# Fitting an antibody Fv to ClpS

The starting design is an antibody Fv that sits mainly on the helices of ClpS, a Clp protease adaptor from Bacteroidota, with VH making most of the contact. All structures and binding outcomes here are computed, and none has been checked by experiment.

Target sequence: MIFYNSIKDYENPKRQYEEEVLVLEDTDDVYKLIVHNDDVHTFDYVIDSLVEICKHTLEQAEQCTILIHYKGKCTVKTGSMELLKPMHEKLISRELTSEIV

Starting design: VH: QVQLQQSGPRLVRPSQTLSLTCAISGDSISNALNLWSWIRQSPSRGLEWLGRTYVHNPELNDYAVSVKSRITVNPDTSRNQFTLQLNSVTPEDTALYYCARTEFNRDSMGFDGFQYWGQGTLVTVSS VL: QSALTQPASVSGSPGQSITISCTGTSSDIGGYRYVNWYQQHPDKAPKVLLYEVSKRASGVSSRFSGSKSGNTASLTISGLQAEDQADYHCSSRDSSGKGVFGGGTKLTVL

Backbone model:
Amino acid sequence: MIFYNSIKDYENPKRQYEEEVLVLEDTDDVYKLIVHNDDVHTFDYVIDSLVEICKHTLEQAEQCTILIHYKGKCTVKTGSMELLKPMHEKLISRELTSEIV
Amino acid sequence: QVQLQQSGPRLVRPSQTLSLTCAISGDSISNALNLWSWIRQSPSRGLEWLGRTYVHNPELNDYAVSVKSRITVNPDTSRNQFTLQLNSVTPEDTALYYCARTEFNRDSMGFDGFQYWGQGTLVTVSS
Amino acid sequence: QSALTQPASVSGSPGQSITISCTGTSSDIGGYRYVNWYQQHPDKAPKVLLYEVSKRASGVSSRFSGSKSGNTASLTISGLQAEDQADYHCSSRDSSGKGVFGGGTKLTVL
Repeated sequence: MIFYNSIKDYENPKRQYEEEVLVLEDTDDVYKLIVHNDDVHTFDYVIDSLVEICKHTLEQAEQCTILIHYKGKCTVKTGSMELLKPMHEKLISRELTSEIV
Repeated sequence: QVQLQQSGPRLVRPSQTLSLTCAISGDSISNALNLWSWIRQSPSRGLEWLGRTYVHNPELNDYAVSVKSRITVNPDTSRNQFTLQLNSVTPEDTALYYCARTEFNRDSMGFDGFQYWGQGTLVTVSS
Repeated sequence: QSALTQPASVSGSPGQSITISCTGTSSDIGGYRYVNWYQQHPDKAPKVLLYEVSKRASGVSSRFSGSKSGNTASLTISGLQAEDQADYHCSSRDSSGKGVFGGGTKLTVL
């Protein structure tokens, strides 16, 4: 069985599952990191947090902040739990309301 | 600075479509912090928000329930303007029509009022 | 009928204080911090006066103040002056994100 760092194309033939497209989506769950409106923090605070923590462009952070304001929440990132958990923890440390679903 | 310049007809016959244009200068319709609205004013109803457009996310496009079946607000990014279309008008649609911009102040929790207004267009609907 | 309710008119003498009320529901004023007030002189577009309940727009005199309690927002003008004679409109946003306005209040300075 190959984790992402090994390929069945090597001379080592005992690799399970390496040549199948199953690796594309079956072994990793895709999660959503969501930020909720709190009516406490300024737009600038939310925008800067999304740029710094979630690596948004300025325009992406602005668009998400507007969406949070009007619709109450926005998905700010998608990916594996390993990607999202540190971002979530940093958002919480900034007293923003976030969750991973 | 920011100026909103309206244009369009002042007389529309019942059952026709009212079309107005709002041209933007000093700002871009694609600014991610601004939404673009139409508001009308009549002696009997006062100010009445009609609808808005947001270029970047159609979920934020929205319309007043009273006109939802007849209204469209469309951005035109190439001309830096947006339009109002109100179908099947009646004399009750006679009003002073304004376009307006909302910008969000980064130093606040949001400012979703209307800081900039067009000059107004009085539209009469009569046969 | 989602309009906010304002008195049709109020009056006062120069130097007095007056208050204009704006009453909605738990779905708009009662549920949101975003109450705005506009001043409109004859033949002019409305001009934002207060936003976020009580914050004054740039250049607006400290004689103008705002507050909210439950489903009612209030605009207070102290030290009333002749140039304060205008129409005053409140606005908010309902729970679905739609804009709502009051019916407007004509202030007469006697």

Numbering is sequential along each chain. Binder residues are marked VH or VL, and unmarked residues belong to the target.

In CDR-H3, VH Phe104 lies against Phe43, Ile66, His69 and Tyr70. VH Arg106 forms salt bridges with Asp44 and Glu62, while VH Met109 rests on a target loop at Asp39 and Val40. The other VH loops cover the stretch from Glu62 to Lys71, and VL reaches Asp39, His69 and Tyr70.

Each step starts from the best design so far and is judged against it. Replacements carry forward only where stated.

## CDR-H3 and its surroundings

Problem 1: Assume VH Phe104Leu and VH Asp112Gly are introduced. Is binding predicted to drop?

Solution: Yes, it is predicted to drop sharply. The variant cannot be placed reliably, so its contacts are unknown. VH Asp112 originally only grazes His69 and Tyr70. A flexible glycine there might unsettle CDR-H3, but its effect cannot be separated from losing the VH Phe104 ring.

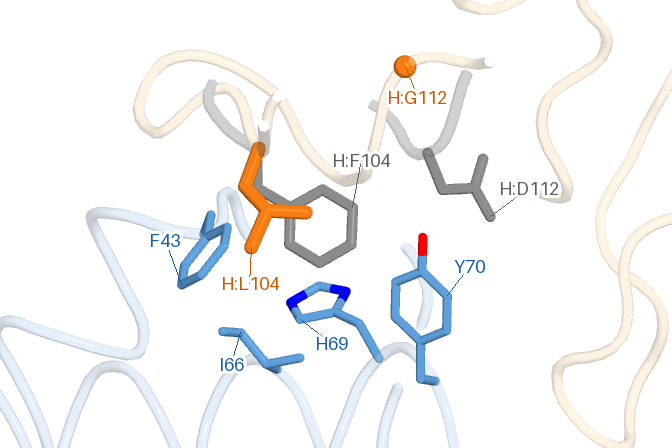
VH Phe104Leu and VH Asp112Gly, with old side chains gray, new ones orange, and target Phe43, Ile66, His69 and Tyr70 blue. Dashes in these pictures mark polar contacts in a single prediction; the text goes by what most predictions agree on, which may be fewer bonds.

Problem 2: With VH Phe104Leu, VH Arg106Gly and VH Met109Ser, is predicted binding tighter or looser?

Solution: Looser. Leucine keeps the phenylalanine's partners. Glycine makes backbone hydrogen bonds but forfeits the salt bridges, and serine trades packing on Asp39 and Val40 for a bond to the Asp39 backbone. Lost charge pairing and nonpolar cover are both plausible costs.

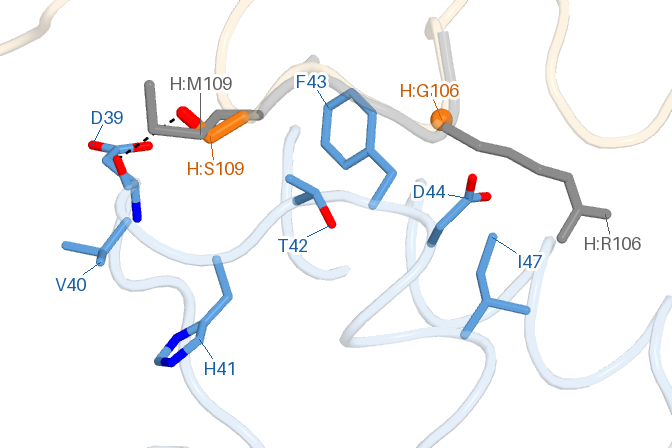
VH Arg106Gly and VH Met109Ser beside Asp39, Val40, Phe43 and Asp44.

Problem 3: What would you expect VH Leu33Ile, VH Met109Thr and VL Gly97Phe to do to binding?

Solution: They are expected to weaken it. Isoleucine loses Ile66, although threonine adds His41 and phenylalanine spreads across Tyr70, Lys71 and Gly72. The added contact may not compensate for losing a hydrophobic partner.

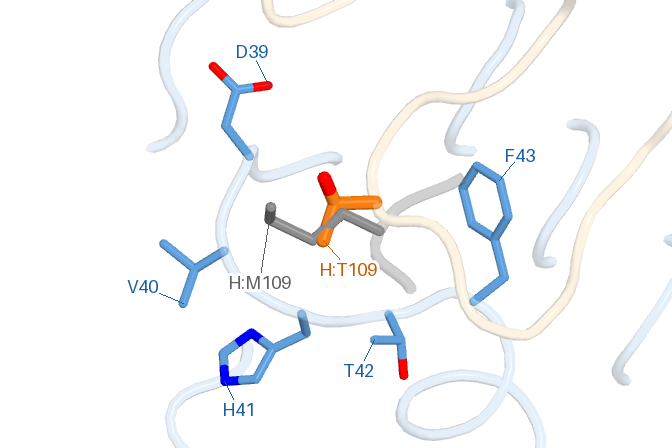
VH Met109Thr beside Asp39, Val40 and His41.

Problem 4: Is the variant with VH Ala32Arg, VH Glu59Asp and VH Phe104Trp predicted to be a poorer binder?

Solution: Yes, a poorer one. Arginine gains a salt bridge to Glu62, and aspartate stays peripheral. Tryptophan keeps Phe43 and Ile66 but loses His69 and Tyr70, suggesting that the larger ring fits awkwardly.

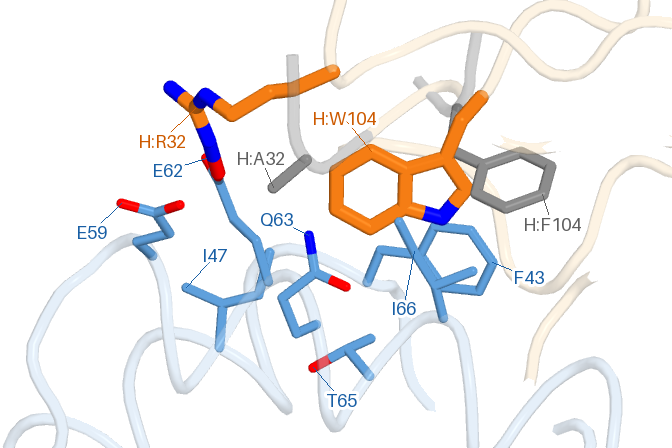
VH Phe104Trp and VH Ala32Arg near Phe43, Glu62 and Ile66.

Problem 5: Is the variant with VH Tyr54Ser, VH Ser108His and VL Gly97Lys predicted to bind more strongly?

Solution: No, it is predicted to bind far more weakly, and no dependable arrangement emerges. Serine removes a ring that lies on Ile66, and histidine might disturb the backbone bond from VH Ser108 to Phe43. Both explanations are tentative.

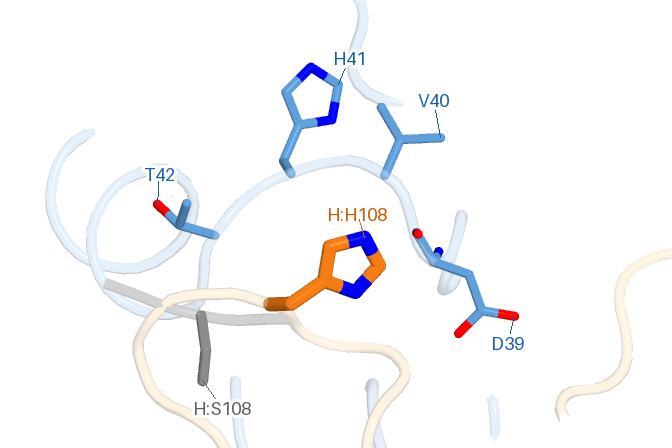
VH Ser108His beside the target loop from Asp39 to Thr42.

Problem 6: Assume VH Asn57Trp, VH Phe104Ile and VH Arg106Lys are introduced. Is binding predicted to drop?

Solution: Yes, it is predicted to drop. Lysine preserves the salt bridges and adds Ile47, while tryptophan engages Gln63 and Leu67. Isoleucine falls short of His69 and Tyr70. These mixed changes leave the cause unclear.

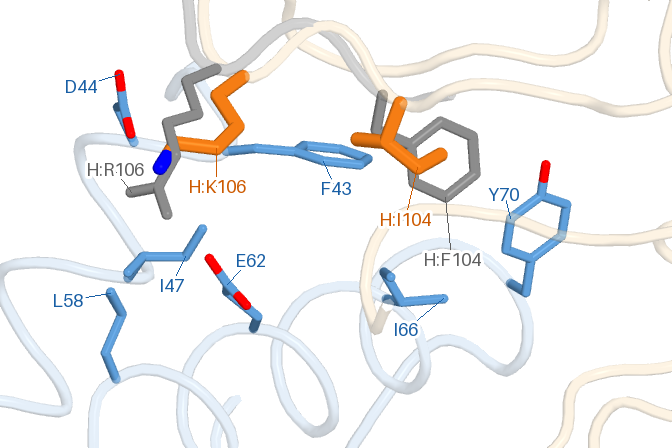
VH Arg106Lys and VH Phe104Ile among Phe43, Asp44, Glu62 and Ile66.

## The Glu59 to Lys71 stretch and the Asp39 loop

Problem 7: With VH Ala32Thr and VH Thr102Ile, is predicted binding tighter or looser?

Solution: Neither; it is about the same. The new threonine hydrogen-bonds to Glu62 and touches Glu59, while isoleucine only brushes Tyr70. Even an added salt bridge from VH Arg106 to Asp48 brings no clear gain, and the starting design stays.

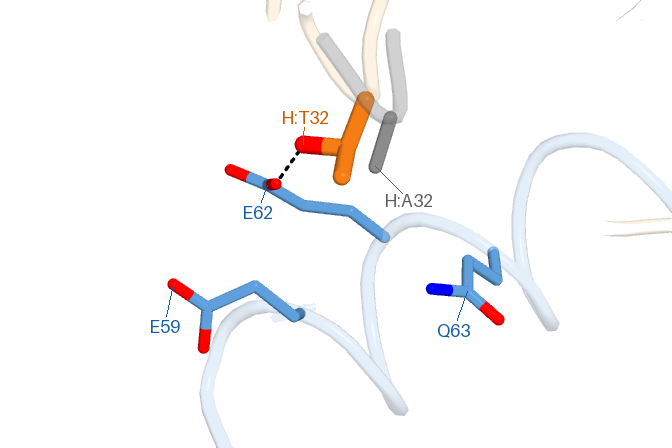
VH Ala32Thr beside Glu59, Glu62 and Gln63.

Problem 8: What would you expect VH Leu60Ser and VL Tyr34Phe to do to binding, if anything?

Solution: They are expected to strengthen it, and both carry forward. Serine keeps Leu67 and exchanges packing on Tyr70 and Lys71 for a bond from its backbone to Lys71. Phenylalanine lacks the hydroxyl that bonds to Asp39, and also leaves His69. The Fv shifts, drawing VH Ala32 and VH His56 against Glu59 while VH Leu35 and VH Arg52 leave Tyr70. The benefit may lie in this reseating.

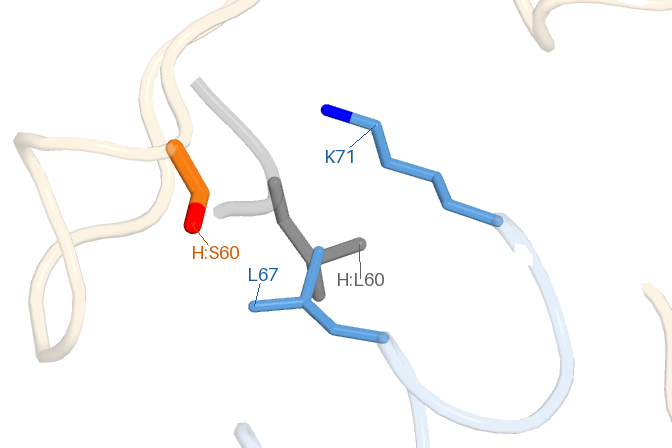
VH Leu60Ser near Leu67 and Lys71, with the old binder laid onto the new pose.

Problem 9: Is the variant with VH Phe104Pro, VH Met109Pro and VL Arg93Leu predicted to be a poorer binder?

Solution: No, it is a better predicted binder and becomes the best design so far. VH Pro104 keeps only Phe43, but the Fv shifts so that VH Leu33 and VH Leu35 cover Ile66. VH Pro109 settles on Asp39 and Val40, retaining a backbone bond to His69. VL Leu93 lies on Tyr70 without the former hydrogen bond. Proline restricts the backbone and may hold CDR-H3 in a suitable shape, though no replacement is isolated.

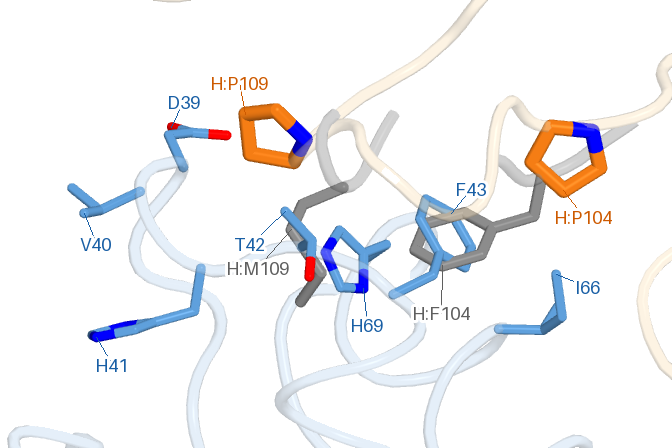
VH Met109Pro and VH Phe104Pro near Val40, Phe43 and His69, with the old binder laid onto the new pose.

Problem 10: Is the variant with VH Pro109Gly, VH Gln115Asp and VL Leu93Arg predicted to bind more strongly?

Solution: No, more weakly. Glycine keeps the bond to His69 but has no side chain for Asp39 and Val40, and VH Leu35 leaves Ile66. These losses may outweigh arginine's new contact with His69. VH position 115 stays off the interface.

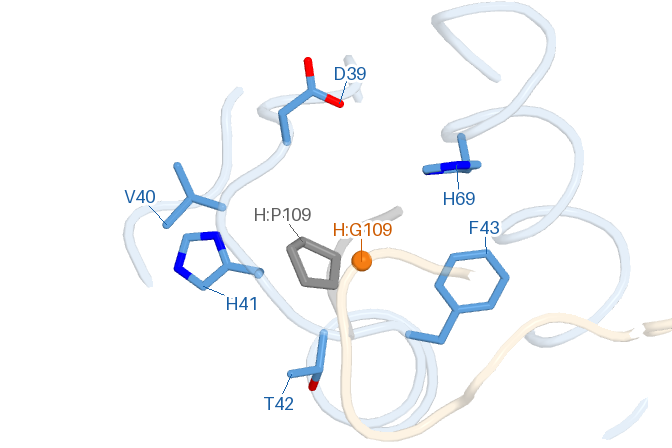
VH Pro109Gly beside Asp39, Val40 and His69.

## Around Gln63, His69 and Tyr70

Problem 11: Assume VH Arg52Met, VH His56Asn and VL Arg33Lys are introduced. Is binding predicted to drop?

Solution: Yes, it is predicted to fall steeply. Beforehand, VH Arg52 rests on Tyr70, VH His56 meets Gln63, and VL Arg33 skims His69. The variant's placement is too uncertain to show which change matters.

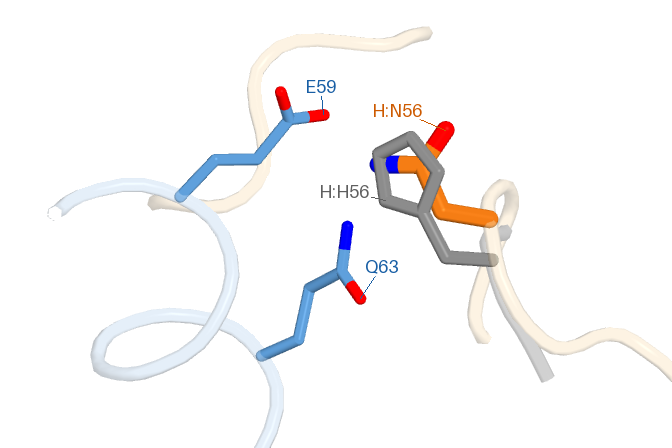
VH His56Asn near Glu59 and Gln63, with the variant laid onto the earlier design's pose.

Problem 12: With VH Ala32Val and VH Arg52Asn, is predicted binding tighter or looser?

Solution: Looser. Valine keeps Glu62 and Gln63, but asparagine loses Tyr70, and VH Leu33 and VH Leu35 come off Ile66. Arginine's long side chain and flat charged tip suit an aromatic ring, making its removal the likelier cause.

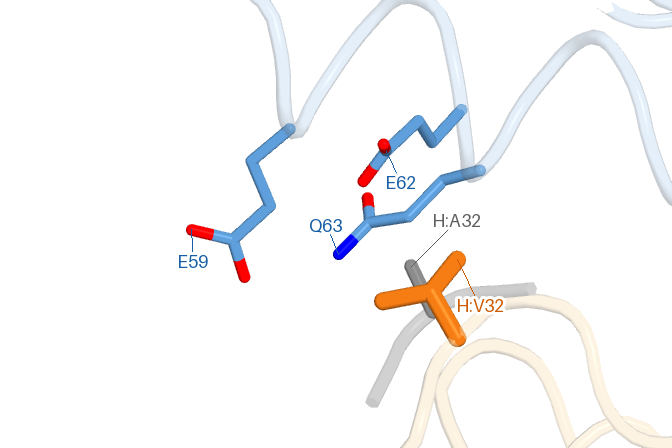
VH Ala32Val beside Glu59, Glu62 and Gln63.

Problem 13: What would you expect VH Phe111Leu, VL Arg33Met and VL Ser96Thr to do to binding?

Solution: They are expected to weaken it. These positions at most graze His69 or Tyr70, before and after, so their own contacts explain little. Elsewhere, VH Leu33 loses Ile47 and VL Phe34 gains His69.

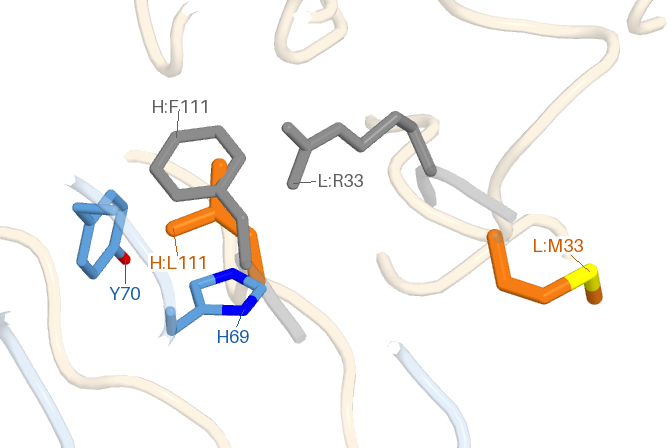
VH Phe111Leu and VL Arg33Met near His69 and Tyr70, with the old binder laid onto the new pose.

Problem 14: Is the variant with VH Leu33His, VH Asp107Tyr and VH Pro109Asn predicted to be a poorer binder?

Solution: Yes, a poorer one. Tyrosine removes a negative charge beside Asp44, which ought to help. However, histidine gives up leucine's close fit with Ile47, Glu62 and Ile66, and asparagine swaps proline's packing for a bond to the Asp39 backbone. Polar groups seem ill suited to those two sites.

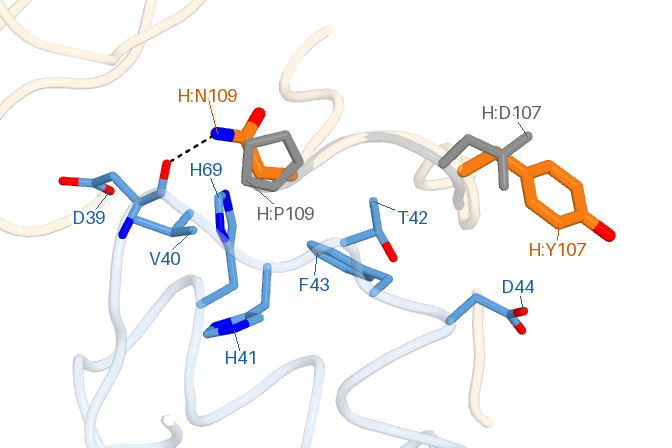
VH Pro109Asn and VH Asp107Tyr beside Asp39, Val40, Asp44 and His69.

## The VH loops facing Glu62 and Tyr70

Problem 15: Is the variant with VH Ala32Thr, VH Phe111Ser and VL Phe34Tyr predicted to bind more strongly?

Solution: Yes, more strongly, and all three replacements carry forward. Threonine hydrogen-bonds to Glu62, serine's backbone bonds to Tyr70, and VH Pro109 gains His41. The restored tyrosine makes no lasting contact. VH Ala32Thr also features in the level outcome of step 7, so any benefit from it may depend on context.

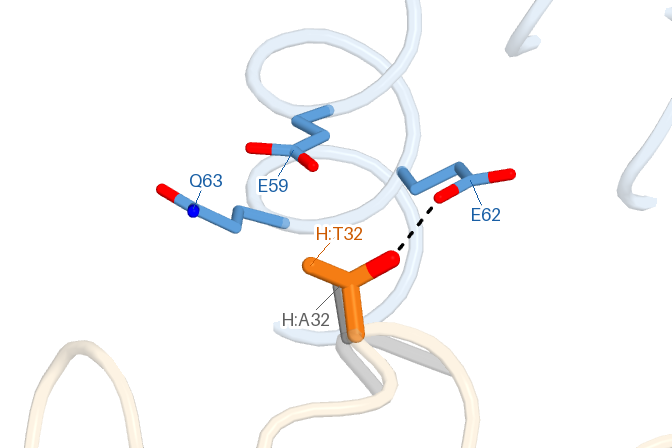
VH Ala32Thr with Glu59, Glu62 and Gln63.

Problem 16: Assume VH Arg52Met, VH Pro109His and VL Arg33Thr are introduced. Is binding predicted to drop?

Solution: Yes, it is predicted to drop. Histidine bonds to the Asp39 backbone but abandons Val40 and His41, and threonine loses the arginine's glancing contacts. Methionine still lies on Tyr70, though without a positive charge to attract the ring. Either VH replacement could account for the decline.

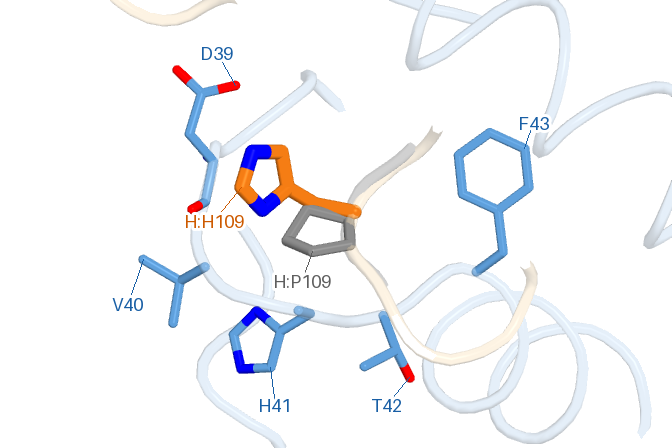
VH Pro109His beside Asp39, Val40 and His41.

Problem 17: With VH Leu33Phe, VH Arg52Leu and VH Ser108Asn, is predicted binding tighter or looser?

Solution: Far looser. Phenylalanine adds Phe43 and Ile47, but leucine misses Tyr70 and asparagine loses the backbone bond to Phe43. VH Arg106 also loses its backbone bond to Asp44. Extra hydrophobic contact apparently cannot make up for these losses.

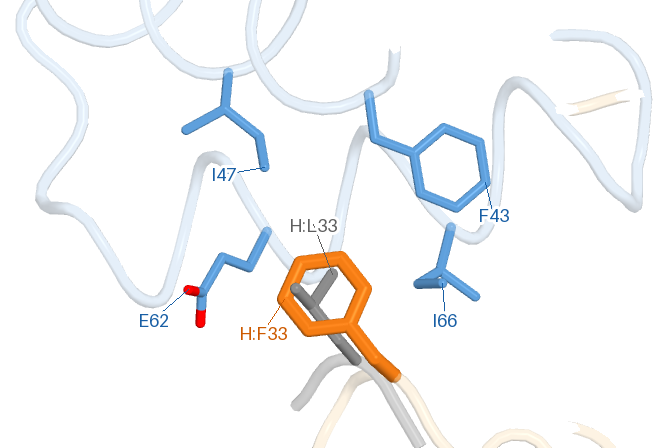
VH Leu33Phe among Phe43, Ile47, Glu62 and Ile66.

Problem 18: What would you expect VH Arg52Val, VH Arg106Asn and VH Gly110Tyr to do to binding?

Solution: They are expected to weaken it greatly, and the modelled complex is unreliable. Valine is probably too short for Tyr70, asparagine cannot form salt bridges, and tyrosine may crowd Phe43 and His69, which the glycine just reaches.

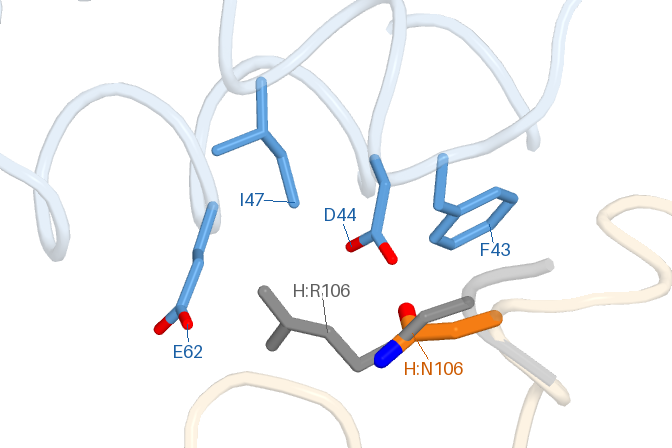
VH Arg106Asn near Phe43, Asp44, Ile47 and Glu62.

## The whole interface

The best design overall comes from step 15 and is predicted to bind far better than the start, with a confidently modelled interface. It carries VH Ala32Thr, VH Leu60Ser, VH Phe104Pro, VH Met109Pro, VH Phe111Ser and VL Arg93Leu.

Final design: VH: QVQLQQSGPRLVRPSQTLSLTCAISGDSISNTLNLWSWIRQSPSRGLEWLGRTYVHNPESNDYAVSVKSRITVNPDTSRNQFTLQLNSVTPEDTALYYCARTEPNRDSPGSDGFQYWGQGTLVTVSS VL: QSALTQPASVSGSPGQSITISCTGTSSDIGGYRYVNWYQQHPDKAPKVLLYEVSKRASGVSSRFSGSKSGNTASLTISGLQAEDQADYHCSSLDSSGKGVFGGGTKLTVL

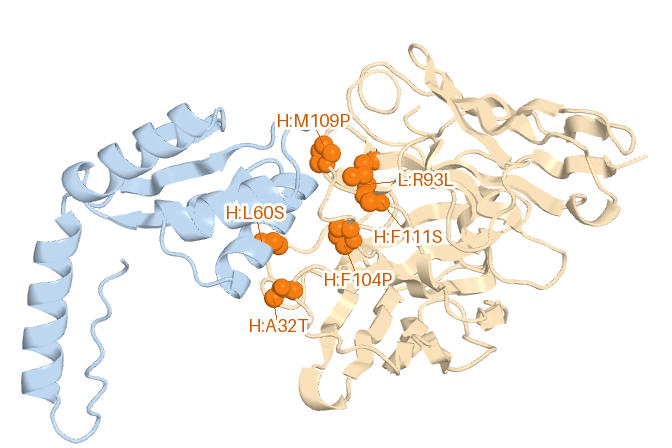
The final complex, with the target pale blue, the binder pale orange, and side chains that differ from the start as orange spheres.

Because every step combines replacements, preferences at single positions are inferences. The predictions favor a CDR-H3 whose backbone pairs with Phe43 and Asp44 through VH Arg106 and VH Ser108, with the arginine's charge matching Asp44 and Glu62. Compact, nonpolar VH Pro104 and VH Pro109 flank this segment, on Phe43 and the loop around Val40.

Along the helical face, they favor hydrophobic cover of Ile66 by VH Leu33, VH Leu35 and VH Tyr54, with VH Arg52 and VL Leu93 against Tyr70. Small polar residues suit the edges: VH Thr32 bonds to Glu62, while VH Ser60 and VH Ser111 use their backbones to reach Lys71 and Tyr70. VH Asp62 supplies an opposite charge for Lys71.

The predictions disfavor variants that replace VH Leu33, VH Arg52 or VH Arg106, enlarge VH Ser108 or VH Gly110, or put glycine or a polar side chain at VH position 109. Preserving the backbone pairing and the fit around Ile66 and Tyr70 appears more useful than adding bulk to gain contacts.